# Nanobody variants against a bacterial mRNA interferase

Target, a bacterial mRNA interferase: MKSKTGIVTPLLRGDVYLVNLDPIVGKEIGKARPAVIIQNDIGNKFSPVTIIAPISSIKEITKPLPIMIHLQKGEGGLKEESFVDCGQIRTIDKEQRLITKFGSLDREKMFDVDKAIKISLALR

Starting nanobody, numbered sequentially along the chain: QLQLVESGGGLVQAGGSMRLSCAASRNIINYMTGWHRQAPGKQRELVAKIFESRAFYADSVKGRFTISRDNTKNTVYLQMNSLKVEDTAVYYCAAHLVETGDAYWGQGTQVTVSS

This is the structural model for those sequences.
């Protein structure tokens, strides 16, 4: 980005970003939603893509699944109570889809996310 | 809760320009805001959307349309240049709260591009 003085914020595992998830279907408003970065930091630095787990507001969740990790208000820089949905993991283009950083999840929360990813993907 | 009111639509000749405005009833800083359009017999489609400094455009309007917003006036704008007959549609202002996805729509404003 030529508009910055050469300072680039690194993209790190555990960061929470607003992510554009277009294209949309039918009559829906074009949507973006929070997501946590779950790709390793070598990939985050060198690949044009990253891997995310989307975050849903508690209002969107009828019954949380074991692969959904609860976030309290304030976690990840989010004002509302929410869940990380590790069943909806998606690869995205960094430049085209990342919008703005909300914050980051701490190490203990990322440990919970790691466990949920293992369950979701049948890993040991 | 969030009300959106479009203005600025009407009749314009092909090749011309038009600016749409969308006034919001409250602060929009935490909303993705934008414009959709629906031509007769077609599905509604995203035209442009904006959050903070990031704007996204449909391929059919890139280079011709510019979305902007003024958070102090709670207003979203769509500048439409080099208009084509195929741009004829009802244009809807839309917003969704980025953390929850709660979505709100305006009533629409007709844009008609004549040859």
């Amino acid at each position: 980005m030529k508009s910055k003085t050469g300072i680039v914020t690194p993209l790190l595992r555990g960061d929470v970003y607003l992510v554009n998830l277009d294209p949309i279907v039918g009559k829906e408003i074009g949507k973006a939603r929070p997501a946590v970065i779950i790709q390793n930091d070598i990939g985050n630095k060198f690949s044009p893509v990253t891997i995310i787990a989307p975050i849903s507001s508690i209002k969107e969740i009828t019954k949380p699944l074991p692969i959904m990790i609860h976030l309290q208000k304030g976690e990840g820089g989010l004002k509302e109570e929410s869940f990380v949905d590790c069943g909806q993991i998606r690869t995205i283009d960094k430049e085209q889809r990342l919008i703005t950083k909300f914050g980051s999840l701490d190490r203990e929360k990322m440990f919970d996310v790691d466990k949920a990813i293992k369950i979701s993907l049948a890993l040991r | 809760q969030l009300q959106l009111v479009e203005s600025g639509g009407g009749l314009v000749q092909a090749g011309g320009s038009m600016r749409l405005s969308c006034a919001a009833s409250r602060n929009i800083i935490n909303y993705m805001t934008g414009w959709h359009r629906q031509a007769p017999g077609k599905q509604r489609e995203l035209v442009a959307k904006i959050f903070e400094s990031r704007a996204f455009y449909a391929d059919s309007v890139k280079g011709r349309f510019t979305i902007s917003r003024d958070n102090t006036k709670n207003t979203v704008y769509l500048q439409m240049n080099s208009l084509k007959v195929e741009d004829t549609a009802v244009y809807y202002c839309a917003a969704h709260l980025v953390e929850t996805g709660d979505a709100y729509w305006g009533q629409g404003t007709q844009v008609t591009v004549s040859s």

All structures and binding effects here come from computational prediction, so treat them as plausible estimates rather than measurements.

## Design 1: E99F

The nanobody's E99, in CDR3, rests against target L78 and K79 and hydrogen-bonds to the backbone of K79 and E80. Replacing it with phenylalanine is predicted to be very harmful.

No reliable binding pose emerges. A phenyl ring cannot make those hydrogen bonds, which may matter in this background. The starting sequence remains the current lead.

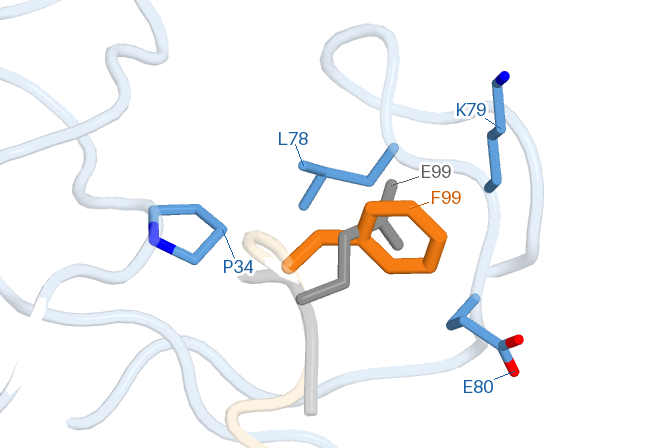
E99F near target P34, L78, K79 and E80, with the old side chain gray, the new one orange and target residues blue. Dashes in these pictures mark polar contacts in a single prediction; the description keeps to bonds found in a majority of the models.

## Design 2: H96D

H96, also in CDR3, lies against target K31 and hydrogen-bonds to the backbone of A32. With aspartate here, the nanobody is predicted to bind more tightly, and H96D is carried forward.

D96 only grazes K31, and the nanobody's F51 and E52 each lose an interaction with target T100. The contacts do not explain the gain, though a short acidic side chain may suit the space near the lysine.

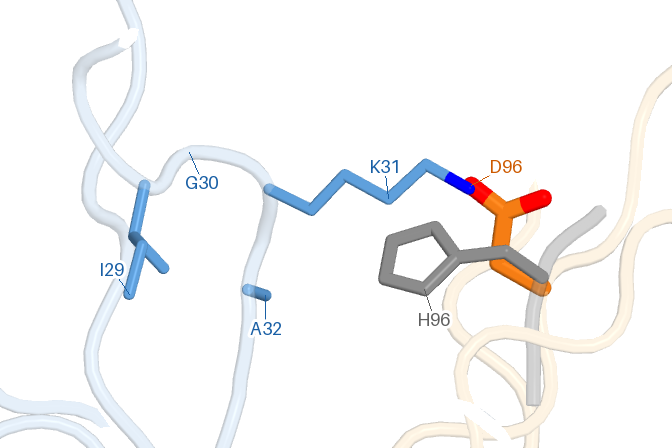
H96D beside target I29, G30, K31 and A32.

## Design 3: E99D

On the H96D background, E99D shortens the side chain that reaches the backbone of target K79 and E80. Predicted binding is much weaker.

D99 loses both hydrogen bonds and only brushes target P34, L78 and K79. Nanobody V98 gains target F102, while nanobody T100 shifts from target S57 to E80. Keeping the charge is apparently insufficient without the reach.

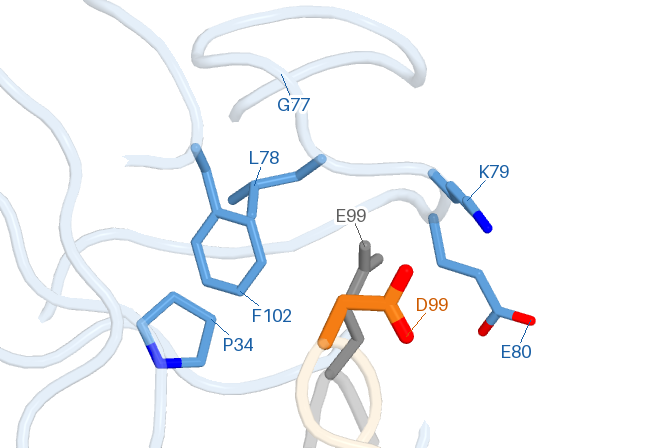
E99D with target P34, L78, K79, E80 and F102.

## Design 4: F51M

F51 in CDR2 sits against the hydrophobic target residues L18 and I99. Methionine in its place is predicted to be very harmful.

M51 keeps only L18, although the neighboring nanobody residue E52 picks up I99. A broad, rigid ring probably spans this patch better than a flexible chain.

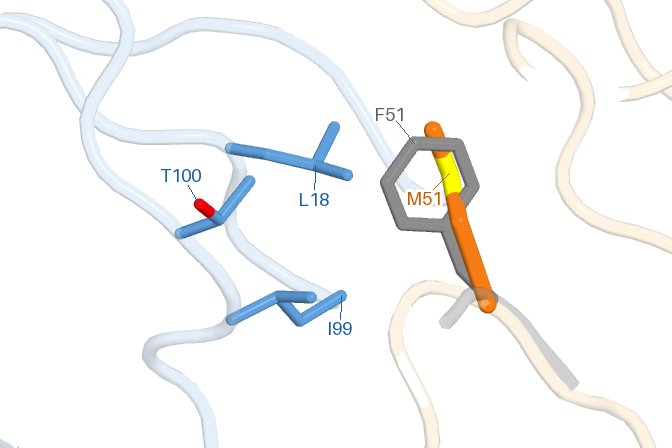
F51M next to target L18, I99 and T100.

## Design 5: M32V

This mutation puts valine at CDR1's M32, which makes only glancing contact with target A32 and I99. The variant is predicted to bind far more weakly than the current lead.

It cannot be placed on the target with confidence. Such light contacts hardly explain the loss; perhaps methionine supports the surrounding binding loops.

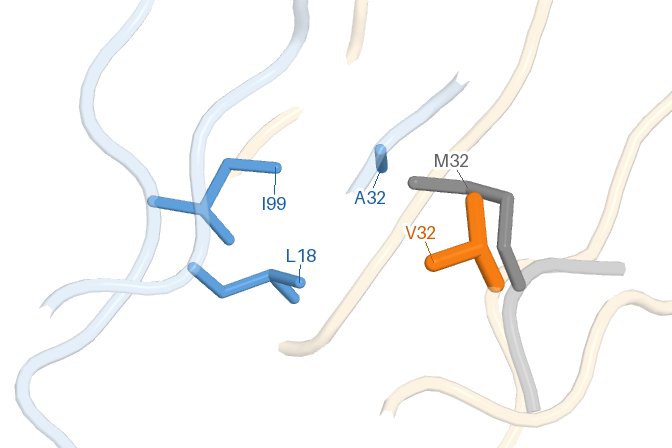
M32V with target L18, A32 and I99.

## Design 6: D102P

D102 in CDR3 forms a salt bridge with target K59. A proline here is predicted to do substantial harm.

The resulting binding mode is uncertain. Proline removes the charge and restricts the backbone, and either change could be responsible.

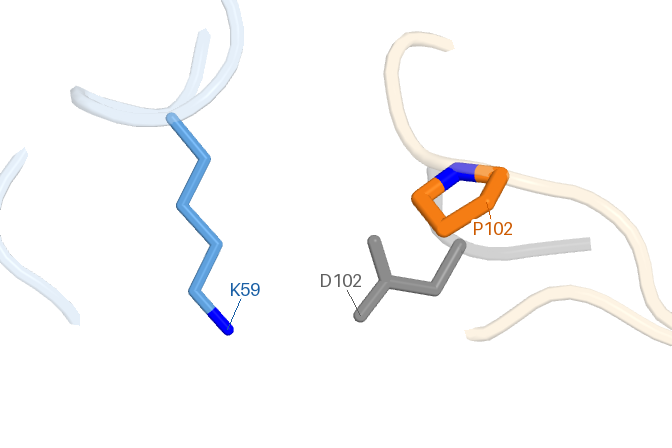
D102P near target K59, with the variant laid onto the earlier design's pose.

## Design 7: T100K

The nanobody's T100, in CDR3, nestles against target S57. Switching to lysine makes predicted binding much weaker.

No convincing complex results. A long side chain may fit poorly here, and its positive charge could also be unwelcome near target K59.

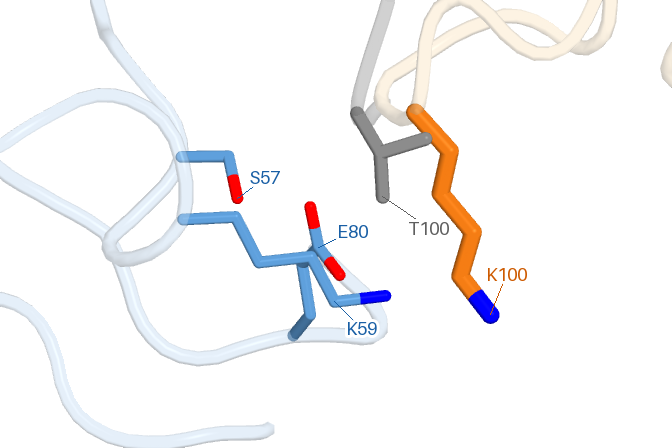
T100K alongside target S57, K59 and E80.

## Design 8: V98D

V98 gives CDR3 a hydrophobic contact with target L18. Mutating it to aspartate is predicted to be very harmful.

The nanobody no longer has a well-defined pose. The likely problem is the cost of stripping water from a carboxylate to set it against leucine.

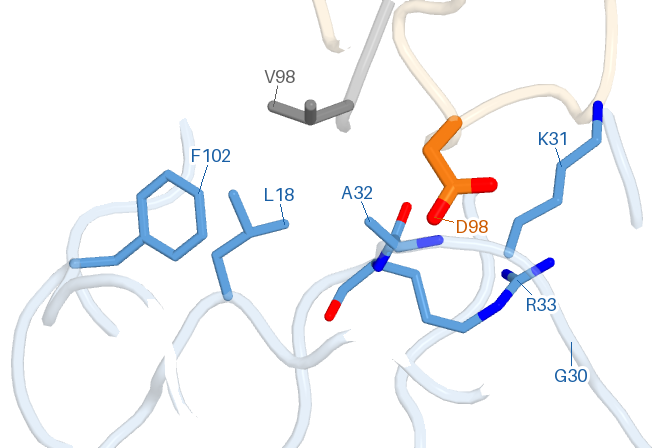
V98D laid onto the earlier design's pose, near target L18, K31, A32, R33 and F102.

## Design 9: D96E

D96E adds one methylene to the CDR3 aspartate that just reaches target K31. This design is predicted to bind more weakly, so D96 stays.

E96 gains both packing and a salt bridge with K31. Elsewhere, nanobody V98 gains target F102 and nanobody T100 loses target S57. Accommodating the longer chain may disturb the loop more than the new salt bridge is worth.

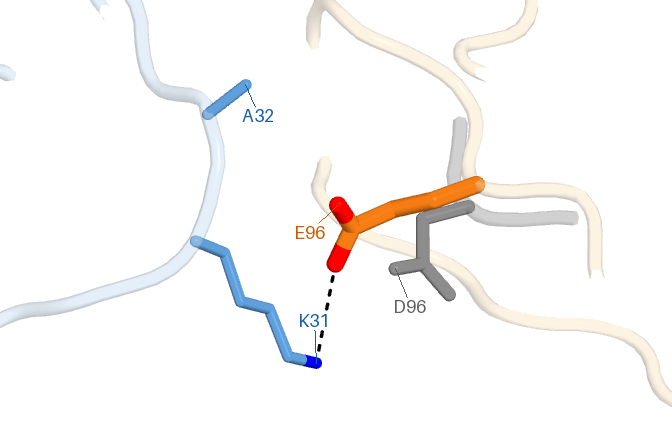
D96E beside target K31 and A32.

## Design 10: E99L

Leucine replaces the nanobody's E99, which contacts target L78 and K79 and bonds to the backbone of K79 and E80. The prediction is for far weaker binding.

There is no trustworthy pose to inspect. Leucine cannot supply the hydrogen bonds and presumably offers too little packing in exchange.

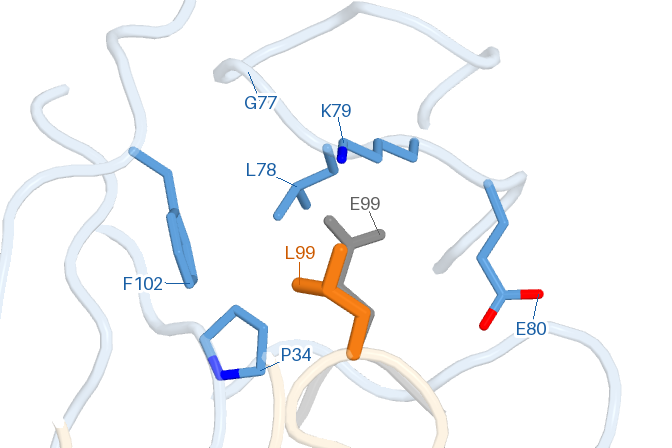
E99L among target P34, L78, K79, E80 and F102.

## Design 11: E99F

This design combines E99F with H96D, removing the glutamate that touches target L78 and K79 and bonds to the nearby backbone. Against the current lead, it is predicted to be very harmful.

F99 lies against target L78, K79 and F102, and nanobody T100 gains contact with target E80. In this background, the aromatic packing apparently fails to make up for losing glutamate.

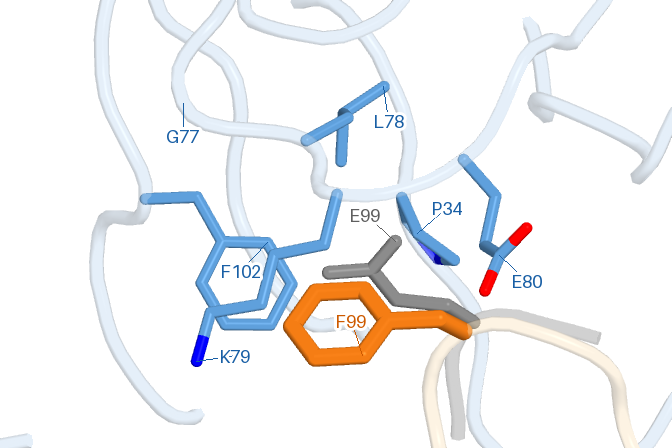
E99F with target P34, L78, K79, E80 and F102.

## Design 12: T100Y

Here tyrosine takes the place of nanobody T100, the threonine resting on target S57. The variant is predicted to bind much more weakly.

Its placement on the target is unreliable. Since lysine and tyrosine both fare badly despite their different chemistry, limited room is a plausible shared cause.

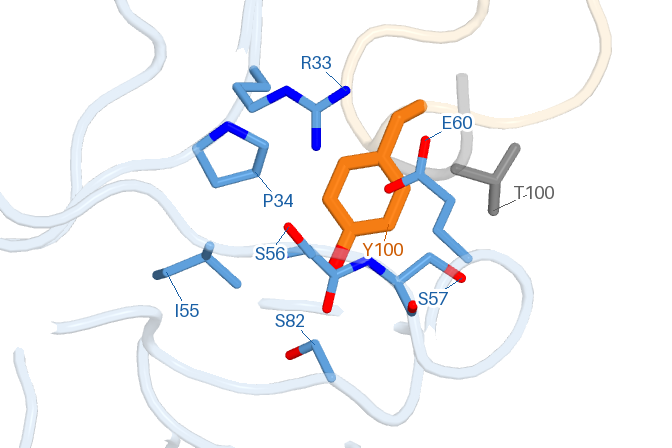
T100Y near target R33, P34, S57, E60 and S82.

## Design 13: N30D

N30 in CDR1 makes only faint contact with target K79. Changing it to aspartate is predicted to be helpful, and N30D/H96D becomes the current lead.

D30 forms a salt bridge with K79, and nanobody E99 adds packing against target E80. The gain probably comes from adding a complementary charge with almost no change in shape.

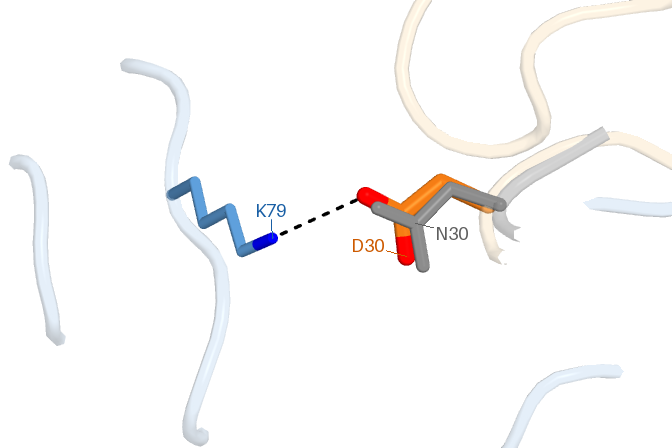
N30D beside target K79.

## Design 14: E99M

Methionine replaces nanobody E99, which now touches target L78, K79 and E80 while keeping its two backbone hydrogen bonds. Predicted binding is weaker than for the current lead.

M99 contacts target L78, K79 and F102 but makes neither hydrogen bond. Its flexible hydrophobic chain seems to recover too little of what glutamate provides.

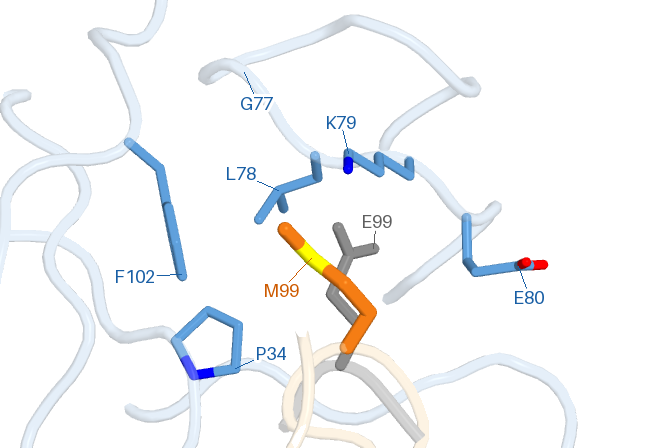
E99M among target P34, L78, K79, E80 and F102.

## Design 15: R54L

R54 in CDR2 hydrogen-bonds to the backbone of target E95, Q96 and L98 and leans on I99. Leucine here is predicted to be harmful.

The nanobody adopts a different pose, with L54 against target L18, P34, L78 and F102. This suggests that arginine's hydrogen bonds help set the orientation, whereas leucine favors another hydrophobic surface.

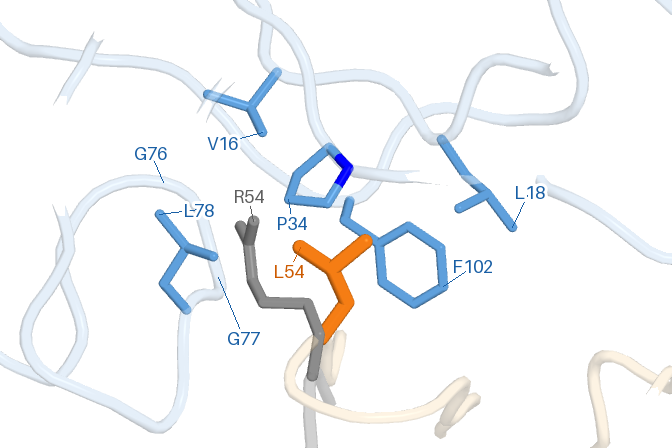
R54L near target L18, P34, L78 and F102, with the old binder laid onto the new pose.

## Design 16: E99F

On the N30D/H96D background, phenylalanine replaces the E99 that contacts target L78, K79 and E80 and bonds to the backbone of the last two. The nanobody is predicted to bind more tightly, and the mutation is kept.

F99 meets target L78, K79 and F102, just as in design 11, so its own partners do not explain the reversal. However, nanobody D30 now also presses against K79, and the backbone of nanobody T100 hydrogen-bonds to target S57.

N30D is the only sequence difference from design 11. One reading is that the K79 region needs a polar anchor, and once D30 supplies it, position 99 can trade hydrogen bonds for aromatic packing. The ring may fill this space better than methionine does.

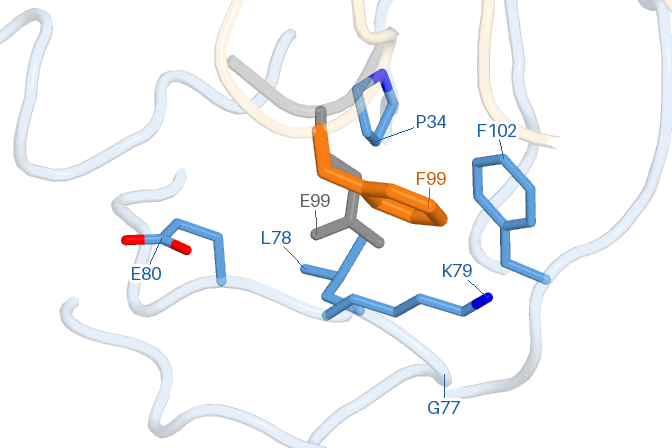
E99F surrounded by target P34, L78, K79, E80 and F102.

## What the predictions favor

The best design overall is N30D/H96D/E99F, predicted to bind far more tightly than the start, with a confidently modelled interface.

Its sequence is: QLQLVESGGGLVQAGGSMRLSCAASRNIIDYMTGWHRQAPGKQRELVAKIFESRAFYADSVKGRFTISRDNTKNTVYLQMNSLKVEDTAVYYCAADLVFTGDAYWGQGTQVTVSS

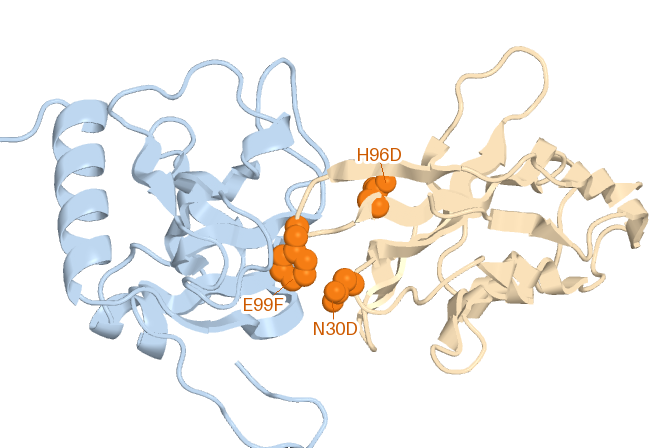
The whole final complex, with the target pale blue, the nanobody pale orange and the side chains that differ from the start as orange spheres.

In CDR2, the predictions favor an aromatic F51 on target L18, I99 and T100, and R54 bonding to the backbone of target E95, Q96 and L98. Nanobody K49 pairs with target N20 and D22, E52 with target T100, and F56 with target N20 and I99, though these three are not varied here.

In CDR3, they favor a short acid at 96 near target K31, hydrophobic V98 on target L18, compact T100 by target S57, and acidic D102 opposite target K59. In CDR1, they favor keeping M32 and pairing D30 with target K79. Position 99 depends on that pairing: phenylalanine ranks best with D30, and glutamate without it.

The predictions argue against an acid at nanobody position 98, bulk at 100, proline at 102, and giving up the ring at 51 or the arginine at 54. They also caution against judging by added contacts alone, since E96 gains a salt bridge yet ranks below D96.